Q: The target is a NolW-like domain-containing protein from Pseudomonadota.

Target sequence: MKRLFLPVLLLLPLSSQAAETVTITAEQWARPRTAEAVLAFPGLGPLLEEFERAPDSRIVIRHGGDDEAVLWVEELRSWLVALGVPAARIRLQADLATAEHVLLDARARGSEP

Starting minibinder sequence: SFLEELEELLENEKDKEEIADRLLEIFDELLEEVEDDEELYEYFIERKPVFEEIAELVKKSKDEDKKEFYLNRAISIIRQKIEVVEEARRQ

Folding the sequences together gives this model.
Amino acid sequence: MKRLFLPVLLLLPLSSQAAETVTITAEQWARPRTAEAVLAFPGLGPLLEEFERAPDSRIVIRHGGDDEAVLWVEELRSWLVALGVPAARIRLQADLATAEHVLLDARARGSEP
Amino acid sequence: SFLEELEELLENEKDKEEIADRLLEIFDELLEEVEDDEELYEYFIERKPVFEEIAELVKKSKDEDKKEFYLNRAISIIRQKIEVVEEARRQ
Repeated sequence: MKRLFLPVLLLLPLSSQAAETVTITAEQWARPRTAEAVLAFPGLGPLLEEFERAPDSRIVIRHGGDDEAVLWVEELRSWLVALGVPAARIRLQADLATAEHVLLDARARGSEP
Repeated sequence: SFLEELEELLENEKDKEEIADRLLEIFDELLEEVEDDEELYEYFIERKPVFEEIAELVKKSKDEDKKEFYLNRAISIIRQKIEVVEEARRQ
């Protein structure tokens, strides 16, 4: 059925296993939010570059399920949209037990149910 | 077209600060093109301050890697919208 994995492997960059999960803490999010501040979050720049190299990928944001976590992750999503990430390519998953941080990664569509 | 203008700019210009200035011009041209489309206009006008901040960061950054990072961010914002504007323009 699948004849070639080489094109898929070539589309996965050298750092595919280091598709680094970005952690943004509530303390980092509490700082003044400008485009510069958001883009300075450790790991976010490389994440966005990886996302843009893989047109079938999306950004998955894992967050806490309580109201506090939902509020600031929605603001984070709005910032990513303002910074050029298509809204249709962002997925939110309320599967963390804490509101003290969120996790972001870039995943190929269909690799995450 | 705006897409051809963007692609020609990125192929022919290598000075990142000049690219940032030209992207600001393209952004303003896109905003002007959509001024009668409420949804697209709101999108661009709400993001204009963010886009201008990013373009300024390209120009004031002393680190060439940071300049490239910010420039790529600005390019991504523009590319996100050009196709939508071009589609609306044809109709």

A: All structures and binding outcomes here are computed predictions, not measurements.

Q: Would L57N in the binder be a gain or a loss for binding?

A: A large predicted loss against the starting design, our baseline. Leu57, on binder helix 3, rests against target Glu36, and with asparagine no reliable pose emerges. The shorter, polar side chain may lack the packing surface needed.

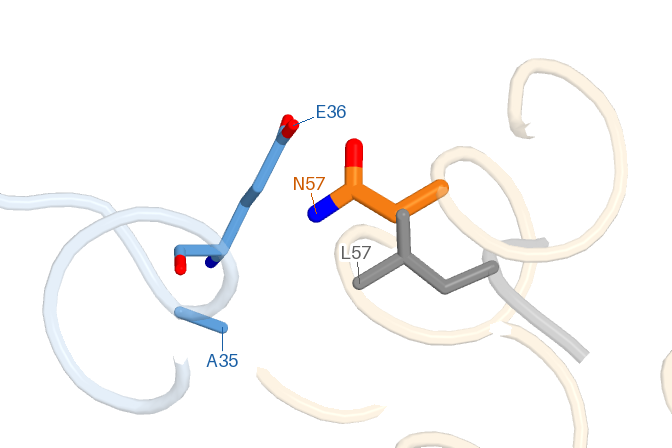
L57N beside target Ala35 and Glu36, with the old side chain gray, the new one orange and target residues blue. Throughout, dashed lines are the polar contacts of just the one model drawn; some don't hold up in repeat predictions, and the text doesn't count them.

Q: Which direction does affinity move with F51L?

A: Sharply upward, in the prediction. Neither side chain at this helix 3 position keeps contact with the target, though binder Gln80 gains packing against target Gly84. The benefit may be indirect, through how the binder's helices settle together. This variant becomes the baseline.

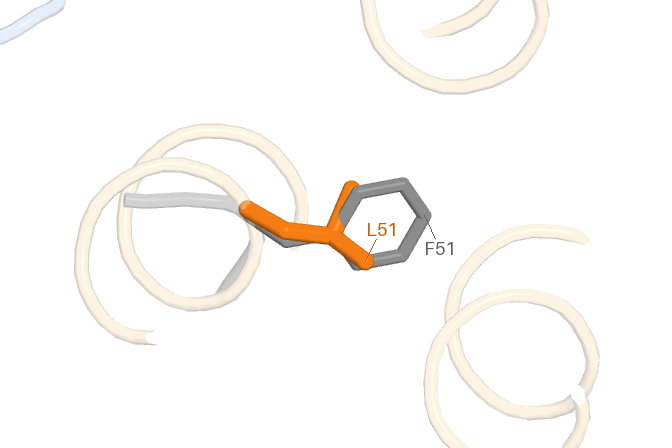
F51L, with no target residue near enough to be drawn.

Q: True or false: relative to the baseline, I77F would favor binding.

A: False; it is predicted to disfavor binding strongly. Ile77 on binder helix 4 sits against target Leu83, whereas phenylalanine only grazes target Ala82 and Gly84. Binder Ile54 and Arg73 also lose their packing against target Ala35 and Leu83, respectively, suggesting that the ring pries the surfaces apart.

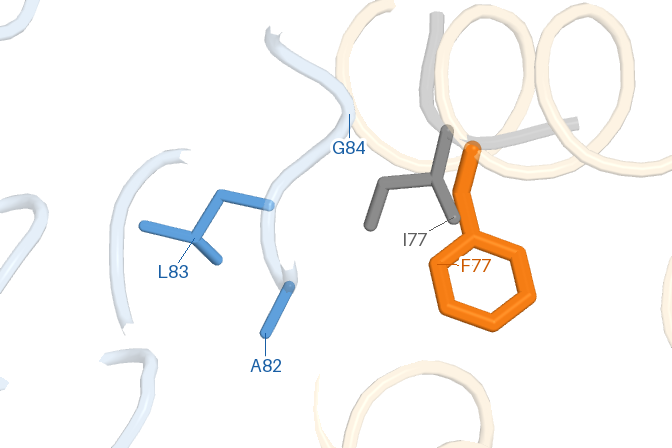
I77F with target Ala82, Leu83 and Gly84.

Q: What is the expected binding outcome of F69A?

A: Probably unchanged binding. Phe69 on binder helix 4 lies against target Leu39 and Gly45. Alanine holds neither contact, but binder Ile54 now reaches that leucine, which may compensate. The baseline keeps phenylalanine.

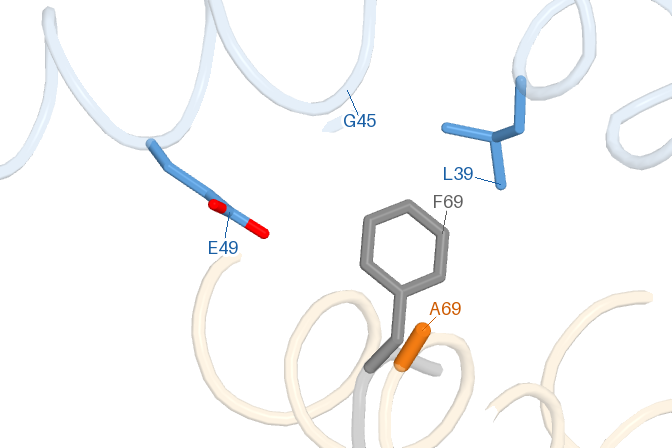
F69A with target Leu39, Gly45 and Glu49.

Q: Would R73Y together with K81P disrupt binding?

A: Yes, predicted binding is severely disrupted, with no dependable pose. On binder helix 4, Arg73 forms a salt bridge with target Glu52, packs against target Leu39, Leu48 and Leu83, and hydrogen-bonds to the Leu83 backbone. Binder Lys81 only brushes target Val81. Tyrosine removes the bridging charge and proline may distort the helix, but this variant cannot separate their effects.

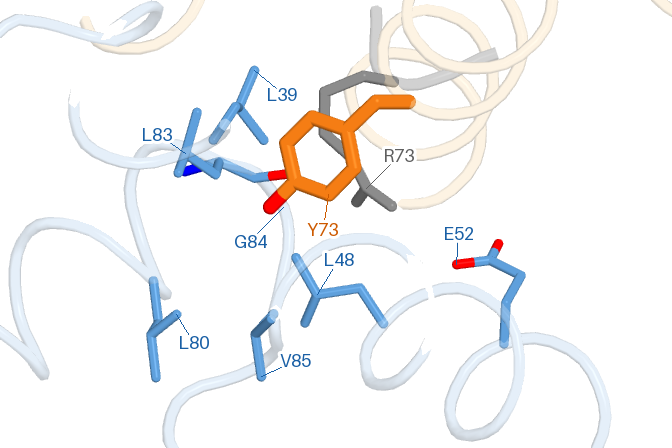
R73Y with target residues including Leu39, Leu48, Glu52 and Leu83.

Q: Would R73E be a gain or a loss?

A: A large computed loss. Glutamate still touches target Leu39 but gives up arginine's other contacts. It also puts a negative charge near target Glu52, probably turning attraction into repulsion.

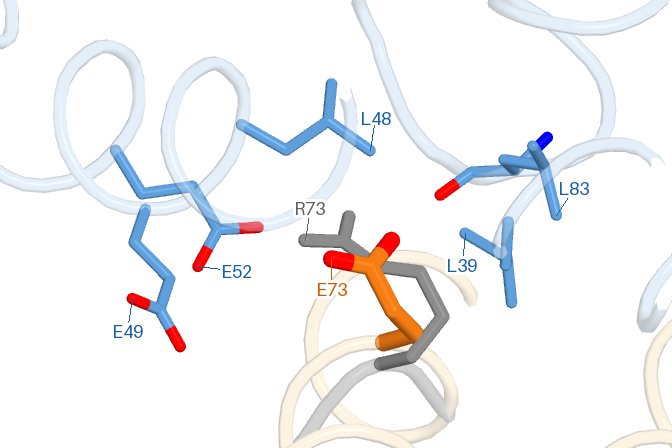
R73E with target Leu39, Leu48, Glu49, Glu52 and Leu83.

Q: Which way does affinity move with R73L?

A: Steeply downward, as modelled. Of arginine's partners, leucine retains only target Leu39. Contacts shift elsewhere: binder Lys60 gains a salt bridge to target Glu36, for example, while binder Ile54 leaves target Ala35. Since a neutral side chain also fares badly, arginine's reach and polar bonds seem to matter in their own right.

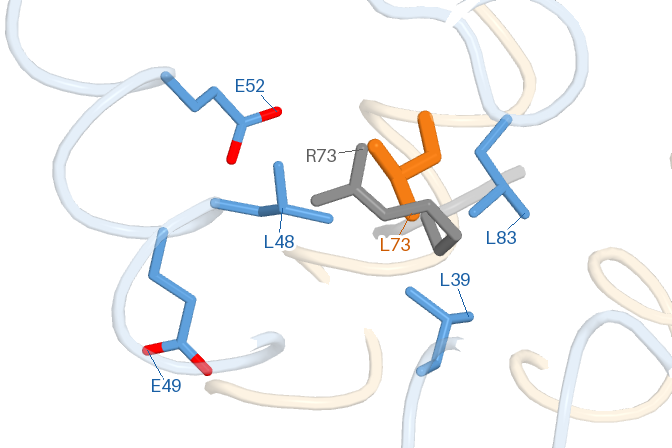
R73L with target Leu39, Leu48, Glu49, Glu52 and Leu83.

Q: True or false: R47Y would favor binding.

A: False; predicted binding is about the same. Arg47 on binder helix 3 hydrogen-bonds to target Ser78 and leans on target Ala82. Tyrosine keeps the alanine contact and trades the hydrogen bond for packing against target Val81, apparently an even exchange. Arginine stays.

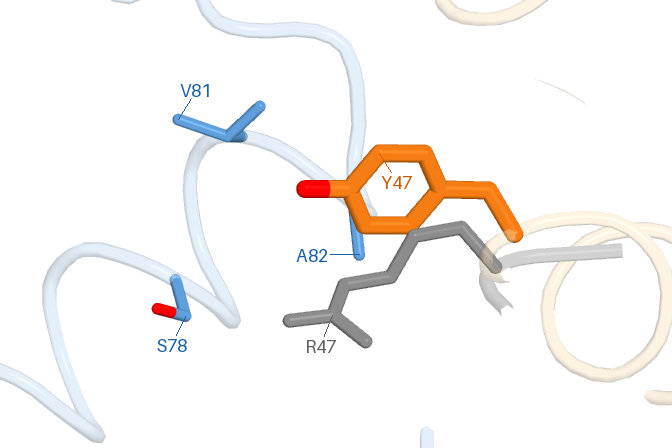
R47Y with target Ser78, Val81 and Ala82.

Q: What outcome is expected from L57F?

A: Probably diminished binding. Phenylalanine meets target Glu36 as leucine does, but binder Arg73 loses its contact with target Leu39. The larger ring may nudge the interface out of place.

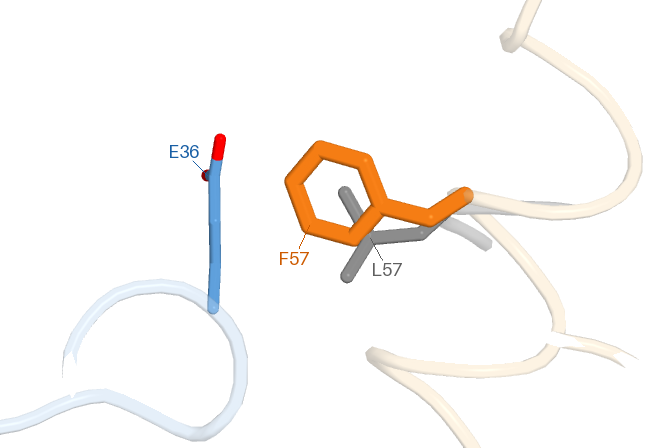
L57F with target Glu36.

Q: Would I54F disrupt binding?

A: Yes, badly, according to the prediction. Ile54 on binder helix 3 touches target Ala35, and phenylalanine extends to target Leu39 and Leu83 as well. Binder Val50 gains contact with target Ala35, while binder Glu53 stops packing against target Thr34. The added contacts may reflect crowding more than fit.

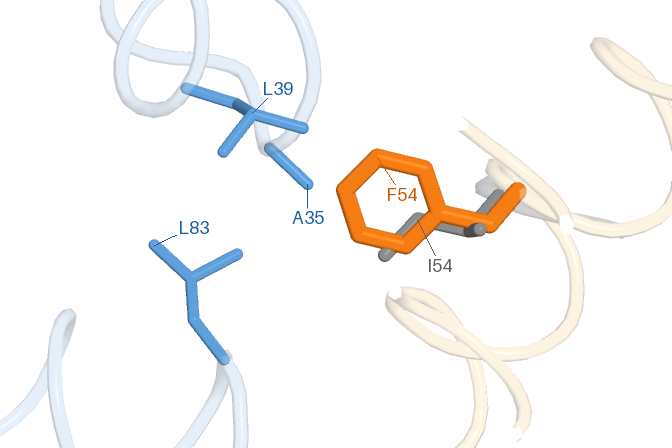
I54F with target Ala35, Leu39 and Leu83.

Q: Is V50F a gain or a loss?

A: A large predicted loss. Both side chains at this helix 3 position sit against target Trp79 and Ala82, so the contacts do not explain it. The space may simply suit the smaller valine.

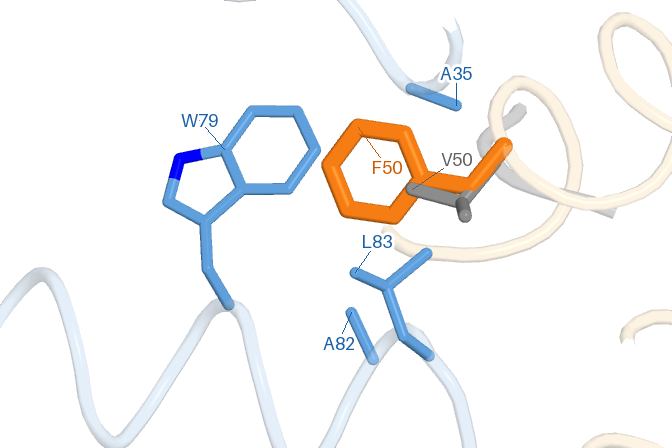
V50F with target Ala35, Trp79, Ala82 and Leu83.

Q: Where does affinity go with L57Y plus F69M?

A: Far downward, in the computation. Binder Tyr57 keeps the packing against target Glu36 and adds a hydrogen bond to it. Binder Met69, however, only skims target Leu39 and loses target Gly45, while binder Gln80 leaves target Pro86. Lost packing may outweigh the new bond, but neither replacement can be blamed alone.

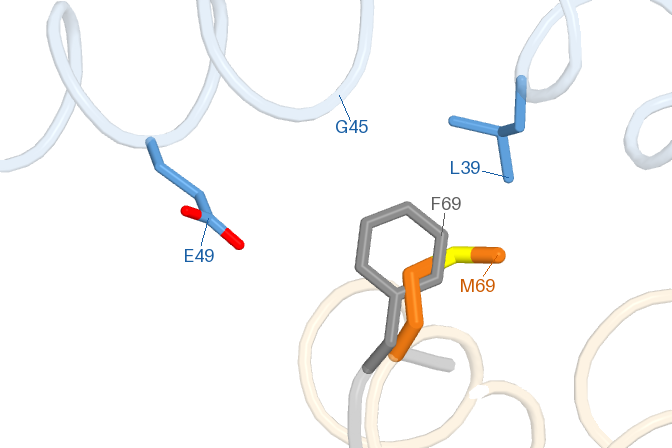
F69M with target Leu39, Gly45 and Glu49.

Q: True or false: I54E would favor binding.

A: False; it is expected to disfavor binding greatly. Isoleucine rests against target Ala35, while the glutamate variant finds no convincing pose. Burying a charge against this nonpolar patch is probably costly.

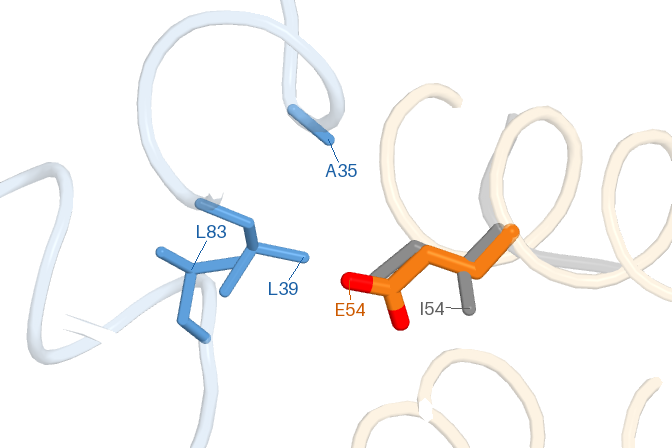
I54E laid onto the baseline's pose, with target Ala35, Leu39 and Leu83.

Q: What is the expected outcome of E53M?

A: Probably much diminished binding. Glu53 on binder helix 3 hydrogen-bonds to target Thr34 and to the backbone of target Ala35 and Glu36. Methionine preserves the packing against Thr34 and Ala35 but none of those bonds, and binder Ile54 shifts from target Ala35 to Leu39. The carboxylate likely caps the start of the target helix, a benefit that seems to outweigh the like charge of Glu36.

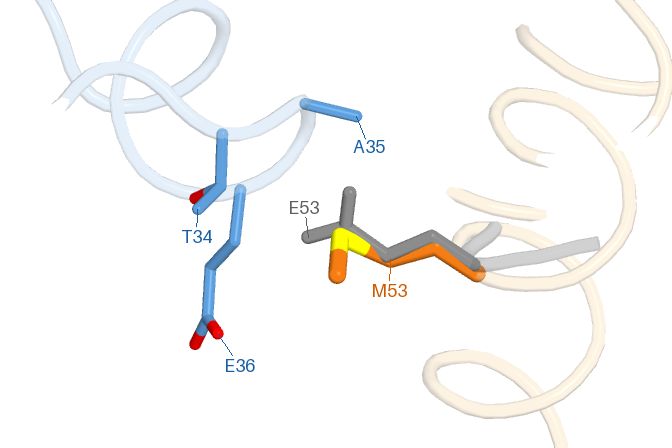
E53M with target Thr34, Ala35 and Glu36.

Q: Would E83S disrupt binding?

A: No, modelled binding looks undisturbed. Neither glutamate nor serine at this position on binder helix 4 makes lasting contact with the target. The baseline is unchanged.

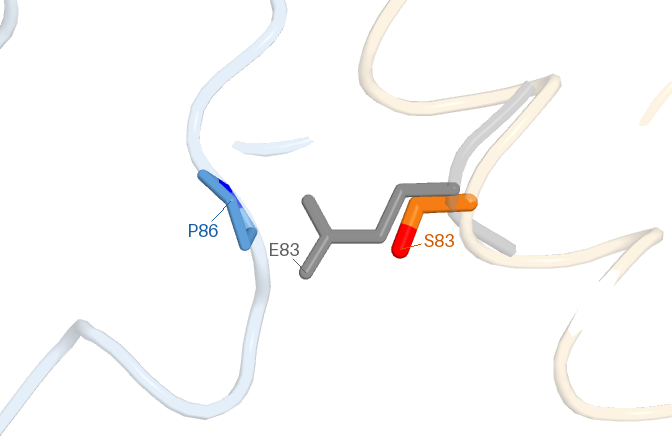
E83S with target Pro86.

Q: Would I77W be a gain or a loss?

A: A heavy predicted loss. Isoleucine fits against target Leu83, but tryptophan yields no trustworthy pose. As with phenylalanine here, an aromatic ring seems too bulky.

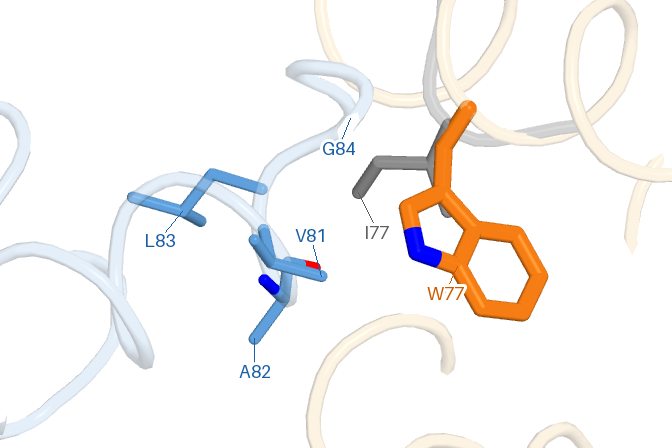
I77W with target Val81, Ala82, Leu83 and Gly84.

Q: Which direction does affinity move with R73Y alone?

A: Far downward, by prediction, again without a reliable pose. The loss therefore needs no help from K81P. Like glutamate and leucine, tyrosine cannot reproduce arginine's salt bridge to target Glu52, a plausible shared cause.

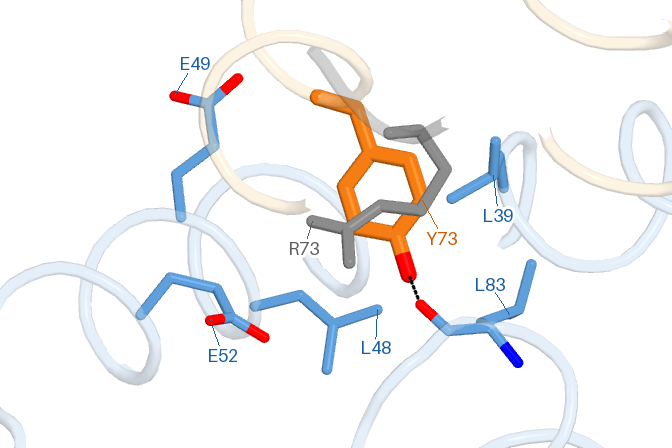
R73Y with target Leu39, Leu48, Glu49, Glu52 and Leu83.

Q: True or false: K81R would favor binding.

A: True, as computed. Where binder Lys81 hardly reaches target Val81, arginine hydrogen-bonds to the backbone of target Val81 and Ala82. Binder Arg47 also gains packing against that valine. The charge is unchanged, so the benefit likely comes from arginine's longer reach and branched set of donors, which suit carbonyls exposed at a helix end. K81R joins the baseline.

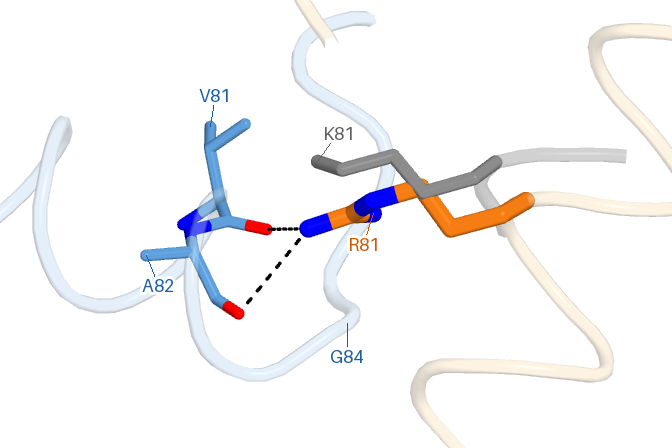
K81R with target Val81, Ala82 and Gly84.

Q: What is the expected outcome of Y43F with S76V?

A: Probably improved binding. On binder helix 3, Phe43 lies against target Val81 just as tyrosine does. On helix 4, Val76 exchanges serine's hydrogen bond to target Glu52 for packing against it. Both replacements shed a hydroxyl, which may make burial easier, but neither can be credited separately. Both are carried forward.

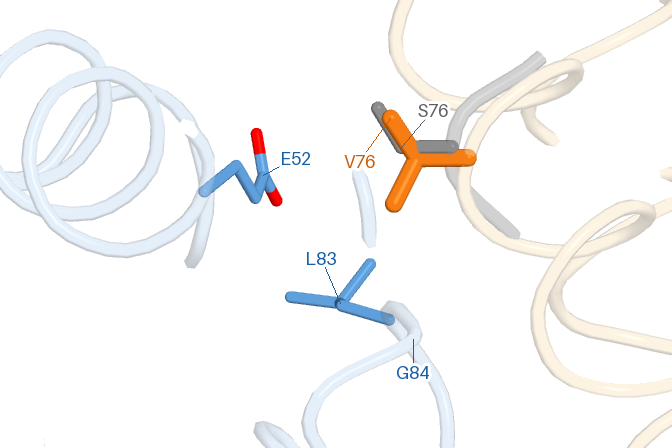
S76V with target Glu52, Leu83 and Gly84.

Q: Which design is best overall?

A: The one carrying Y43F, F51L, S76V and K81R. It has a confidently modelled interface and is predicted to bind far better than the start.

Its sequence: SFLEELEELLENEKDKEEIADRLLEIFDELLEEVEDDEELYEFFIERKPVLEEIAELVKKSKDEDKKEFYLNRAIVIIRQRIEVVEEARRQ

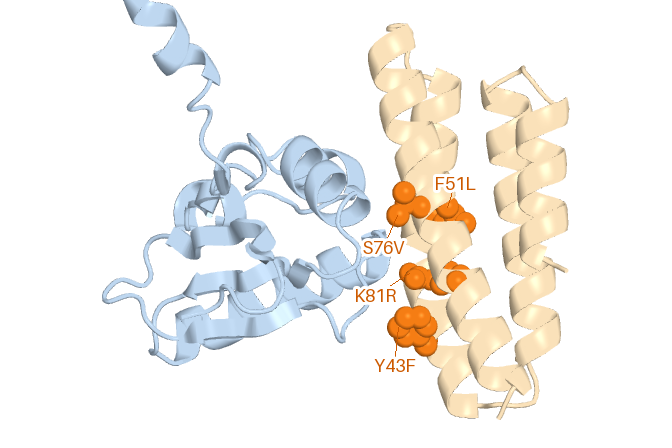
The whole final complex, with the target pale blue, the binder pale orange and the side chains that differ from the start as orange spheres.

Q: What does this target want from a binder?

A: The predictions favor compact nonpolar packing from helices 3 and 4, held in place by specific polar bonds. Binder Arg73 pairs with target Glu52 while lying across the target's leucines. Binder Glu53 bonds to the backbone at the start of one target helix, and binder Arg81 to the backbone at the end of another.

For the packing, they favor aliphatic side chains at binder Val50, Ile54, Leu57 and Ile77, with Leu51 away from direct contact and Phe43 and Val76 taken as a pair. Binder positions 47, 69 and 83 tolerate the single replacements tried.

They disfavor aromatic rings at binder positions 50, 54, 57 and 77, a negative charge at 54, asparagine at 57, and giving up Glu53 or Arg73.